# A three-helix minibinder against a STAS/SEC14 domain protein

The target, a STAS/SEC14 domain-containing protein from a Polyangiaceae bacterium: MRTDHDTEPLIVGPHEFRFVPPNQVRFYLRDTFDGPEVEAHLQFGYKYAELCGGLVECIVDMSQFKRVTESGRQRLTRVERPYPYHGCALLGGSFPTRTIANMIIAAGRVLTPKSFSFPIKFVDTWEDAEAWFQELQAKRRA

The starting binder, 66 residues long: DKLRRRYLRKFRRIVLRAFRLYLAARGDDDYDDDDRDFFSRLYRAYRRYRDDDNGAEALFEYWLRR

In silico complex, binder last:
Amino acid sequence: MRTDHDTEPLIVGPHEFRFVPPNQVRFYLRDTFDGPEVEAHLQFGYKYAELCGGLVECIVDMSQFKRVTESGRQRLTRVERPYPYHGCALLGGSFPTRTIANMIIAAGRVLTPKSFSFPIKFVDTWEDAEAWFQELQAKRRA
Amino acid sequence: DKLRRRYLRKFRRIVLRAFRLYLAARGDDDYDDDDRDFFSRLYRAYRRYRDDDNGAEALFEYWLRR
Repeated sequence: MRTDHDTEPLIVGPHEFRFVPPNQVRFYLRDTFDGPEVEAHLQFGYKYAELCGGLVECIVDMSQFKRVTESGRQRLTRVERPYPYHGCALLGGSFPTRTIANMIIAAGRVLTPKSFSFPIKFVDTWEDAEAWFQELQAKRRA
Repeated sequence: DKLRRRYLRKFRRIVLRAFRLYLAARGDDDYDDDDRDFFSRLYRAYRRYRDDDNGAEALFEYWLRR
């Protein structure tokens, strides 16, 4: 199931959202992430979690990602429904980008702690992300 | 509550670490002018509130509104 022809990408501004069967969402973020784009990414995650009948694995590719606007920060950190994730792997990104992501995570845990209760990990490679998801899956089955 | 205070302290530590590493990386092409301005303003806010009893919350509110 590595062919992207099974799920057509959703293009939102400069960003690309993909579902990768059986239960993974991928968010390729590029440049700036604003409030409407954050909303679209939330709805994408909820849609595919419903279609999968449960939680999904989340990978955010930050390699071309730079910043989040004020409206983006507000929407990312004030989420009334839990994110539908078994875990979220944050892949790559520059030091400034990773710092912004850390600040968003901490802020989300201040503002909506129940919504930000899922595991989050910074990873350097796709292989590390997949190995981590397998670790999380093994913990759920134990 | 206790969980909220823990995350506020973590947020403050992230700001301090970010500024320290930003200083070590001055001149790197990883940072544009908007990034430099953002981290500089955030560090000034960190210093402003560093000794306040509720300084971590003040810094957080500063960041949240920017």

The site is mostly helical. A largely nonpolar stretch of the target runs from F95 and P96 through T99, I100, M103 and A107 to V110 and L111, bordered by the polar R67, R73, Q74, T77 and R109. Binder helix 1 lies along this stretch, helix 2 meets it between P96 and M103, and helix 3 reaches across to R73. Residues numbered above 66 always belong to the target.

All structures, and all gains, losses and neutral effects, are computational estimates rather than measurements. Each step mutates the best design so far, which we call the reference.

## The central face and its rims

Step 1 is F19V/F38L. The binder's F19 has no lasting contact with the target, and F38 only grazes M103. With these mutations the predicted verdict for binding is improvement, and both enter the reference. V19 stays out of contact, while L38 settles against the target's I100. Leucine may fit that aliphatic surface better than a flat ring, though F19V could contribute through the binder's own fold.

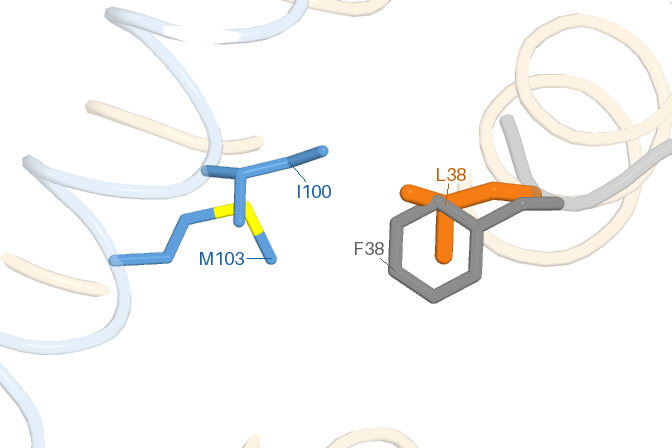
F38L beside the target's I100 and M103, with the old side chain gray, the new one orange and target residues blue, as in all the close-ups. In every panel, a dashed line is a polar contact in that particular model; only those that persist from model to model count as bonds in the text.

Step 2, Y7V/R66E, changes a binder tyrosine lying on R109 and V110, and the terminal arginine, whose backbone hydrogen-bonds to R73. Relative to the reference, the pair seems to disfavor complex formation in the model, and is dropped. V7 keeps both neighbors and adds A106, and E66 retains the hydrogen bond. The binder's W63 loses A107, but the contacts offer no clear explanation.

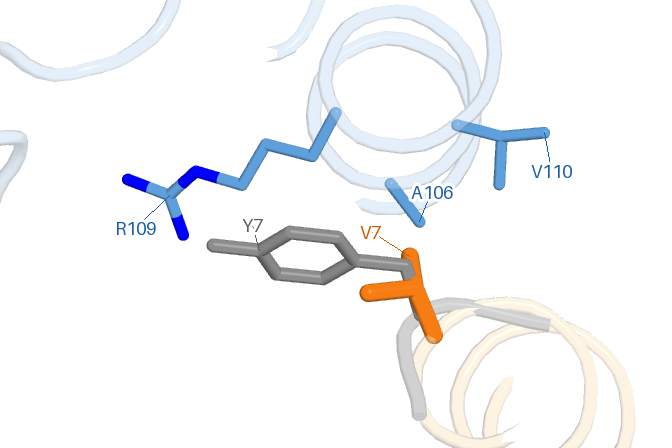
Y7V with the target's A106, R109 and V110.

Step 3 is V15A/F39L. The binder's V15 brushes M103, and F39 rests on P96 and T99. There is reason to expect much weaker binding, so the reference stands. A15 still brushes M103, but L39 has no persistent partner, and helix 3 loses contacts with A107 and Q74. Shrinking two side chains together may leave the central interface underfilled; their shares cannot be separated.

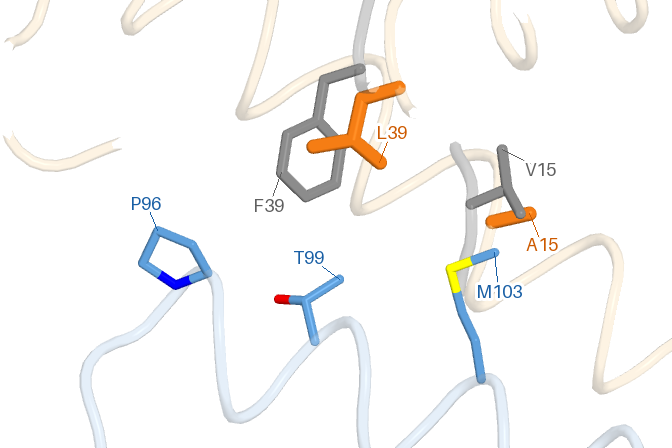
F39L and V15A with the target's P96, T99 and M103.

In step 4, R4Q/D35E, the outgoing binder residues lie against V110 and P96, respectively. The pair is predicted to render the binder far less potent, and is discarded. Q4 and E35 keep those same partners, while the binder's L64 loses a backbone hydrogen bond to Q74. That distant change hints at a shifted pose, but the local contacts do not account for so large a penalty.

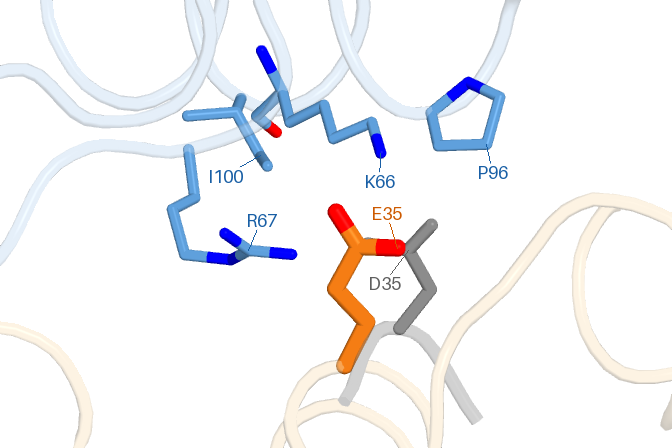
D35E with the target's K66, R67, P96 and I100.

## Helix 3 and its neighbors

Step 5 makes the single mutation W63F, where the binder's tryptophan lies against R73, M103, I104 and A107. The computed verdict is improved binding, and F63 joins the reference. Phenylalanine keeps all those partners and adds a backbone hydrogen bond to R73. On helix 1, Y7 now reaches P113, F11 reaches A107 and I14 reaches M103. The smaller ring probably lets the whole binder seat more closely.

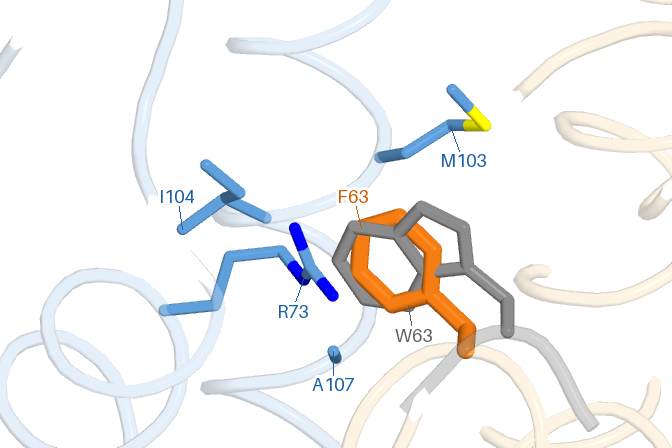
W63F among the target's R73, M103, I104 and A107.

Step 6, L21I/F63Y, alters that same ring together with the binder leucine that touches F95. In the model this disfavors complex formation, and neither mutation is kept. I21 still touches F95. Y63 holds on to R73 and M103 but loses I104 and A107, and the binder's F39 leaves I100 and M103. A hydroxyl may be awkward in this mostly nonpolar niche, although L21I could share the blame.

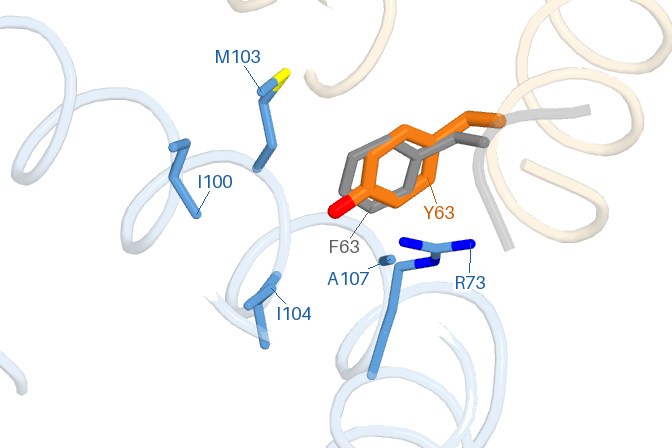
F63Y with the target's R73, I100, M103, I104 and A107.

Step 7 is F39Y/F63Y. In the reference, the binder's F39 covers T99, I100 and M103, and F63 sits in its niche beside R73. We can expect weaker binding, and the reference is unchanged. This time Y63 keeps all the contacts of F63, whereas Y39 retains only M103. Lost contacts at 63 therefore cannot explain both tyrosine results. The cost of partly burying a hydroxyl might, as might the accompanying mutations.

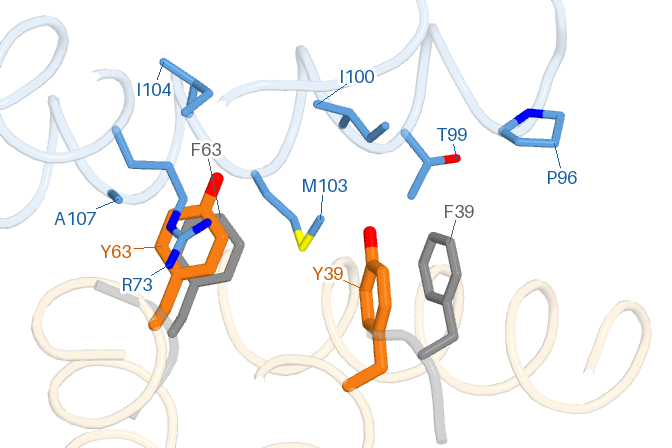
F63Y and F39Y with the target's R73, P96, T99, I100, M103, I104 and A107.

Step 8, Y7R/F60L, replaces two binder aromatics: Y7 on R109, V110 and P113, and F60 on A107, V110 and L111. The result is a binder predicted to be more potent, which becomes the reference. R7 touches only V110 in this model, L60 preserves the ring's partners, and the binder's L64 gains T77. Leucine may nestle more easily into this aliphatic patch, but neither mutation is tested alone.

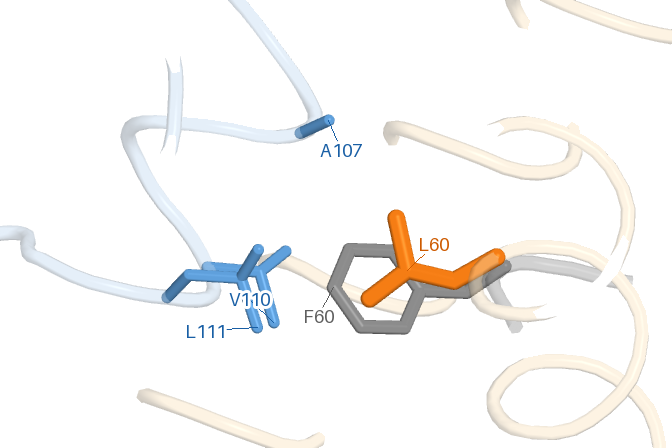
F60L against the target's A107, V110 and L111.

Step 9 is R5Q/R66S. The binder's R5 makes no regular target contact, and R66 now only skims R73. The predicted verdict is improvement, and both are carried forward. Q5 remains off the interface, while S66 forms a backbone hydrogen bond to R73. Removing positive charge near an arginine-rich surface may help. Charge is unlikely to be the whole story, since R66E also removed it in the less favorable pair of step 2.

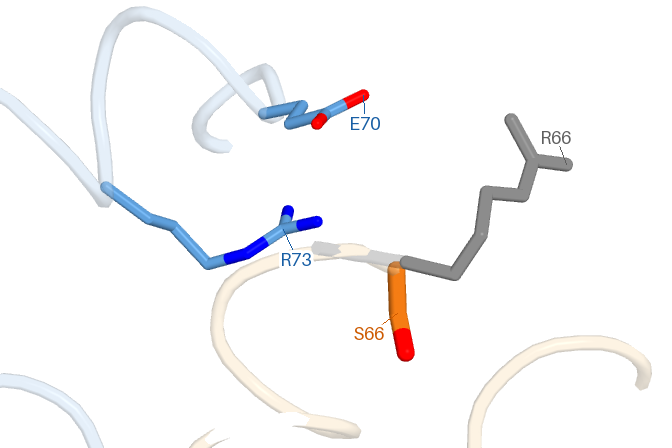
R66S near the target's E70 and R73.

## Helix 1 and the acidic patch

Step 10 tries A25Y, at a binder position with no stable target contact. Relative to the reference, it seems to leave modelled complex formation essentially unaffected, and is not retained. The tyrosine finds no partner either, although the binder's Y31 picks up F95. Extra bulk presumably earns little when it does not reach the target.

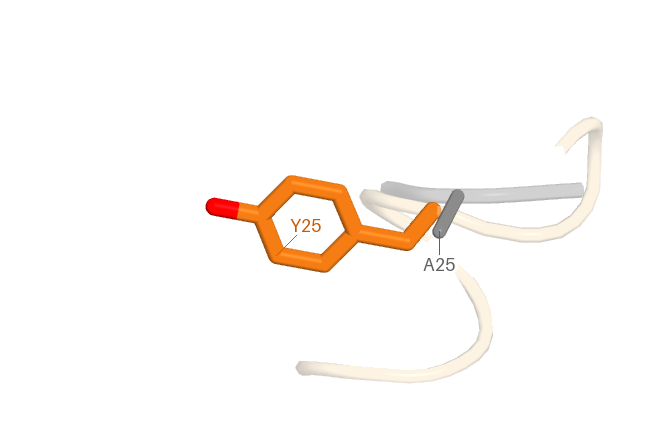
A25Y, with no target residue near enough to draw.

Step 11, V15F/A18Q, enlarges two small binder residues that both rest on M103. There is reason to expect weaker binding, and the pair is set aside. Both replacements still touch M103, and Q18 also packs against and hydrogen-bonds to T99. However, the binder's F11 and F39 lose M103, which suggests that the larger side chains crowd their neighbors off the methionine.

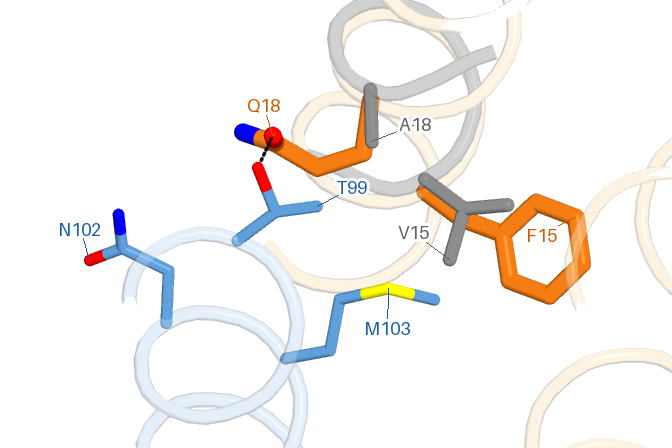
A18Q and V15F with the target's T99, N102 and M103.

Step 12 combines I14V/A25Y. The binder's I14 lies on N102 and M103, while A25 is clear of the target. The variant is predicted to be about equally potent, so the reference stays. V14 keeps both partners and adds A106, and Y25 again touches nothing steadily. As A25Y alone is neutral, position 14 appears to accept either branched side chain.

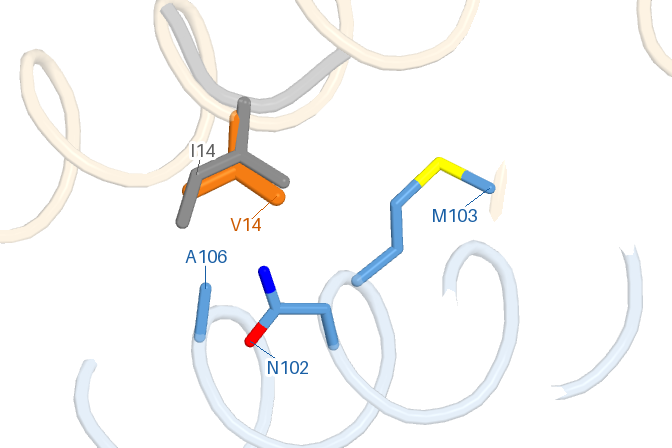
I14V with the target's N102, M103 and A106.

Step 13 is A18L/D34L. The binder's A18 touches M103, and D34 lies against R67 in a salt bridge. The computed verdict is severe impairment, and both are rejected. L18 contacts T99 and M103, but the binder's V15 loses M103. L34 touches P96 instead of R67, and the salt bridge from the binder's D32 disappears too. Crowding at 18 and lost charge pairing may well compound each other.

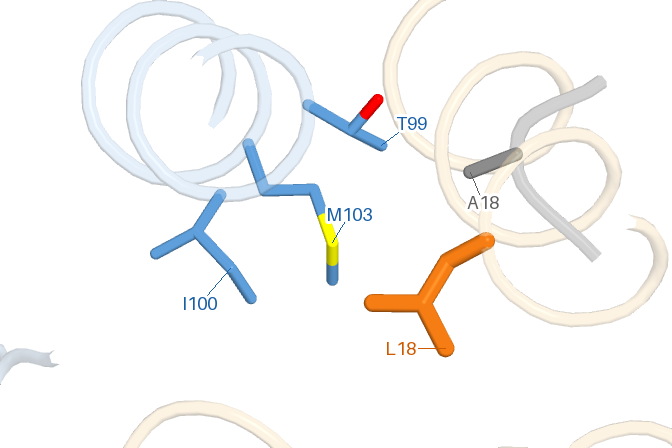
A18L with the target's T99, I100 and M103.

## Around the target's T77, T99 and M103

Step 14, F39Y/L64N, changes the binder ring on T99, I100 and M103, plus a leucine that packs against R73 and T77 and hydrogen-bonds to Q74 through the backbone. The model suggests that this disfavors complex formation, and the reference holds. N64 keeps the Q74 bond and gains one to T77, but gives up the packing. Y39 again retains only M103, and the binder's D34 loses R67. The new hydrogen bond apparently cannot repay these losses.

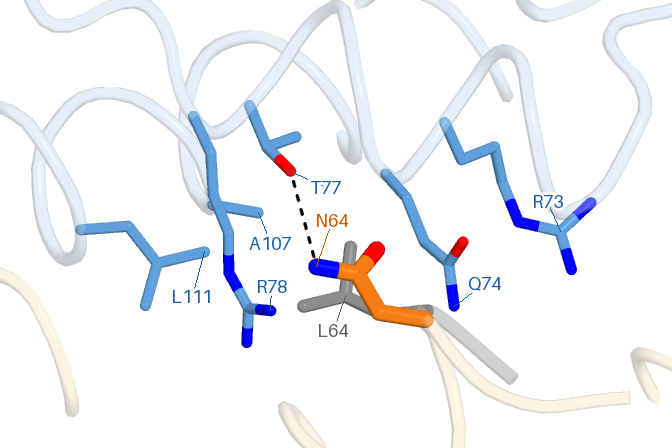
L64N with the target's R73, Q74, T77, R78, A107 and L111.

Step 15 takes A18Q alone, replacing the binder methyl group that touches M103. Binding is expected to be weaker, so alanine stays. Q18 packs on T99 and hydrogen-bonds to it, but leaves M103. With the mutation isolated, the penalty belongs to this position. Since leucine also features in a losing variant, limited room is a plausible common cause.

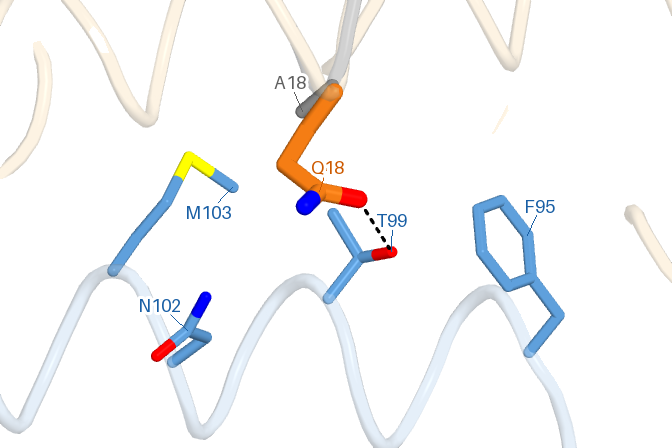
A18Q with the target's F95, T99, N102 and M103.

Step 16, A18Q/D34P, again replaces the binder alanine on M103, now along with the aspartate paired with R67. The binder is predicted to be less potent, and the pair is not adopted. Q18 behaves as it does alone. P34 touches R67 but cannot form a salt bridge, and the binder's D32 loses its own. Because A18Q is already unfavorable, the proline's cost remains uncertain.

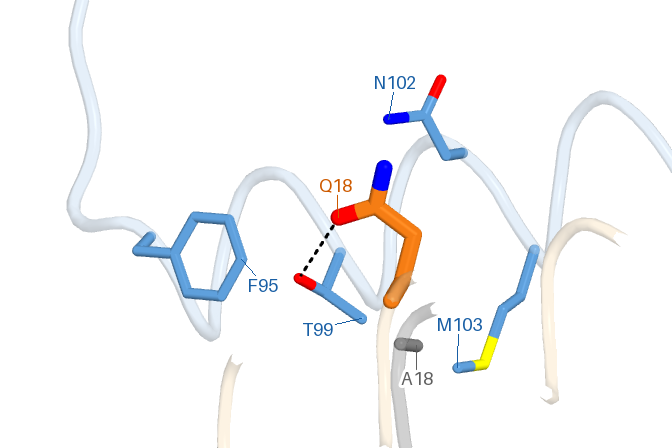
A18Q, from the A18Q/D34P variant, with the target's F95, T99, N102 and M103.

Step 17 is R4Y/F39L. The binder's R4 lies on V110, and F39 spans T99, I100 and M103. The predicted verdict is little or no change, and the reference is kept. Y4 stays on V110, while L39 merely grazes M103 and the binder's D35 picks up I100. Either R4Y offsets a loss, or the ring at 39 is more dispensable in this background than step 3 suggests.

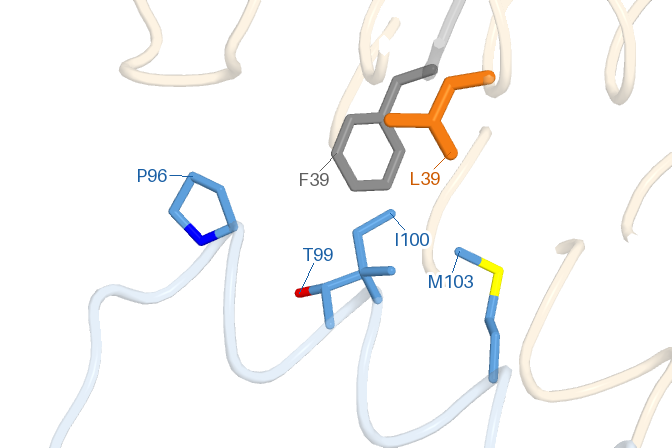
F39L with the target's P96, T99, I100 and M103.

## The assembled complex

The best design overall is the reference from step 9, carrying R5Q/Y7R/F19V/F38L/F60L/W63F/R66S. Its predicted binding is far better than that of the start, and its interface is modelled with confidence.

Its sequence: DKLRQRRLRKFRRIVLRAVRLYLAARGDDDYDDDDRDLFSRLYRAYRRYRDDDNGAEALLEYFLRS

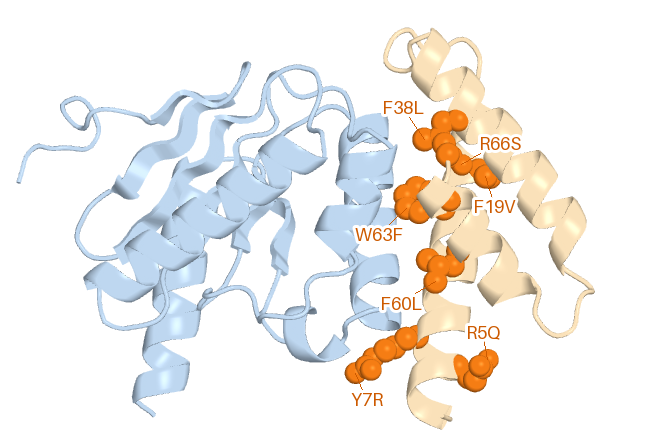
The whole final complex, with the target pale blue, the binder pale orange and the side chains that differ from the start as orange spheres.

## What this target wants

The predictions favor a close-fitting nonpolar surface around the target's M103, supplied by the binder's F11, I14, V15, A18, F39, L42 and F63. Position 18 does best as alanine, and 14 accepts isoleucine or valine. At 63, phenylalanine over tryptophan is the one gain traced to a single mutation. Phenylalanine is also the safest choice at 39, though leucine is tolerated in one pairing.

Around that center, the favored design places binder leucines at 38 against I100, at 60 against A107, V110 and L111, and at 64 against R73 and T77. Its acidic residues meet the target's arginines, with D32, D34 and D35 at R67 and E61 at R78, while the backbone at the end of helix 3 hydrogen-bonds to R73 and Q74.

The predictions argue against enlarging binder position 18 and, less directly because these come from paired mutations, against tyrosine at 39 or 63 and removing the charge at 34. Trading snug packing for a new side-chain hydrogen bond does not pay off in these models.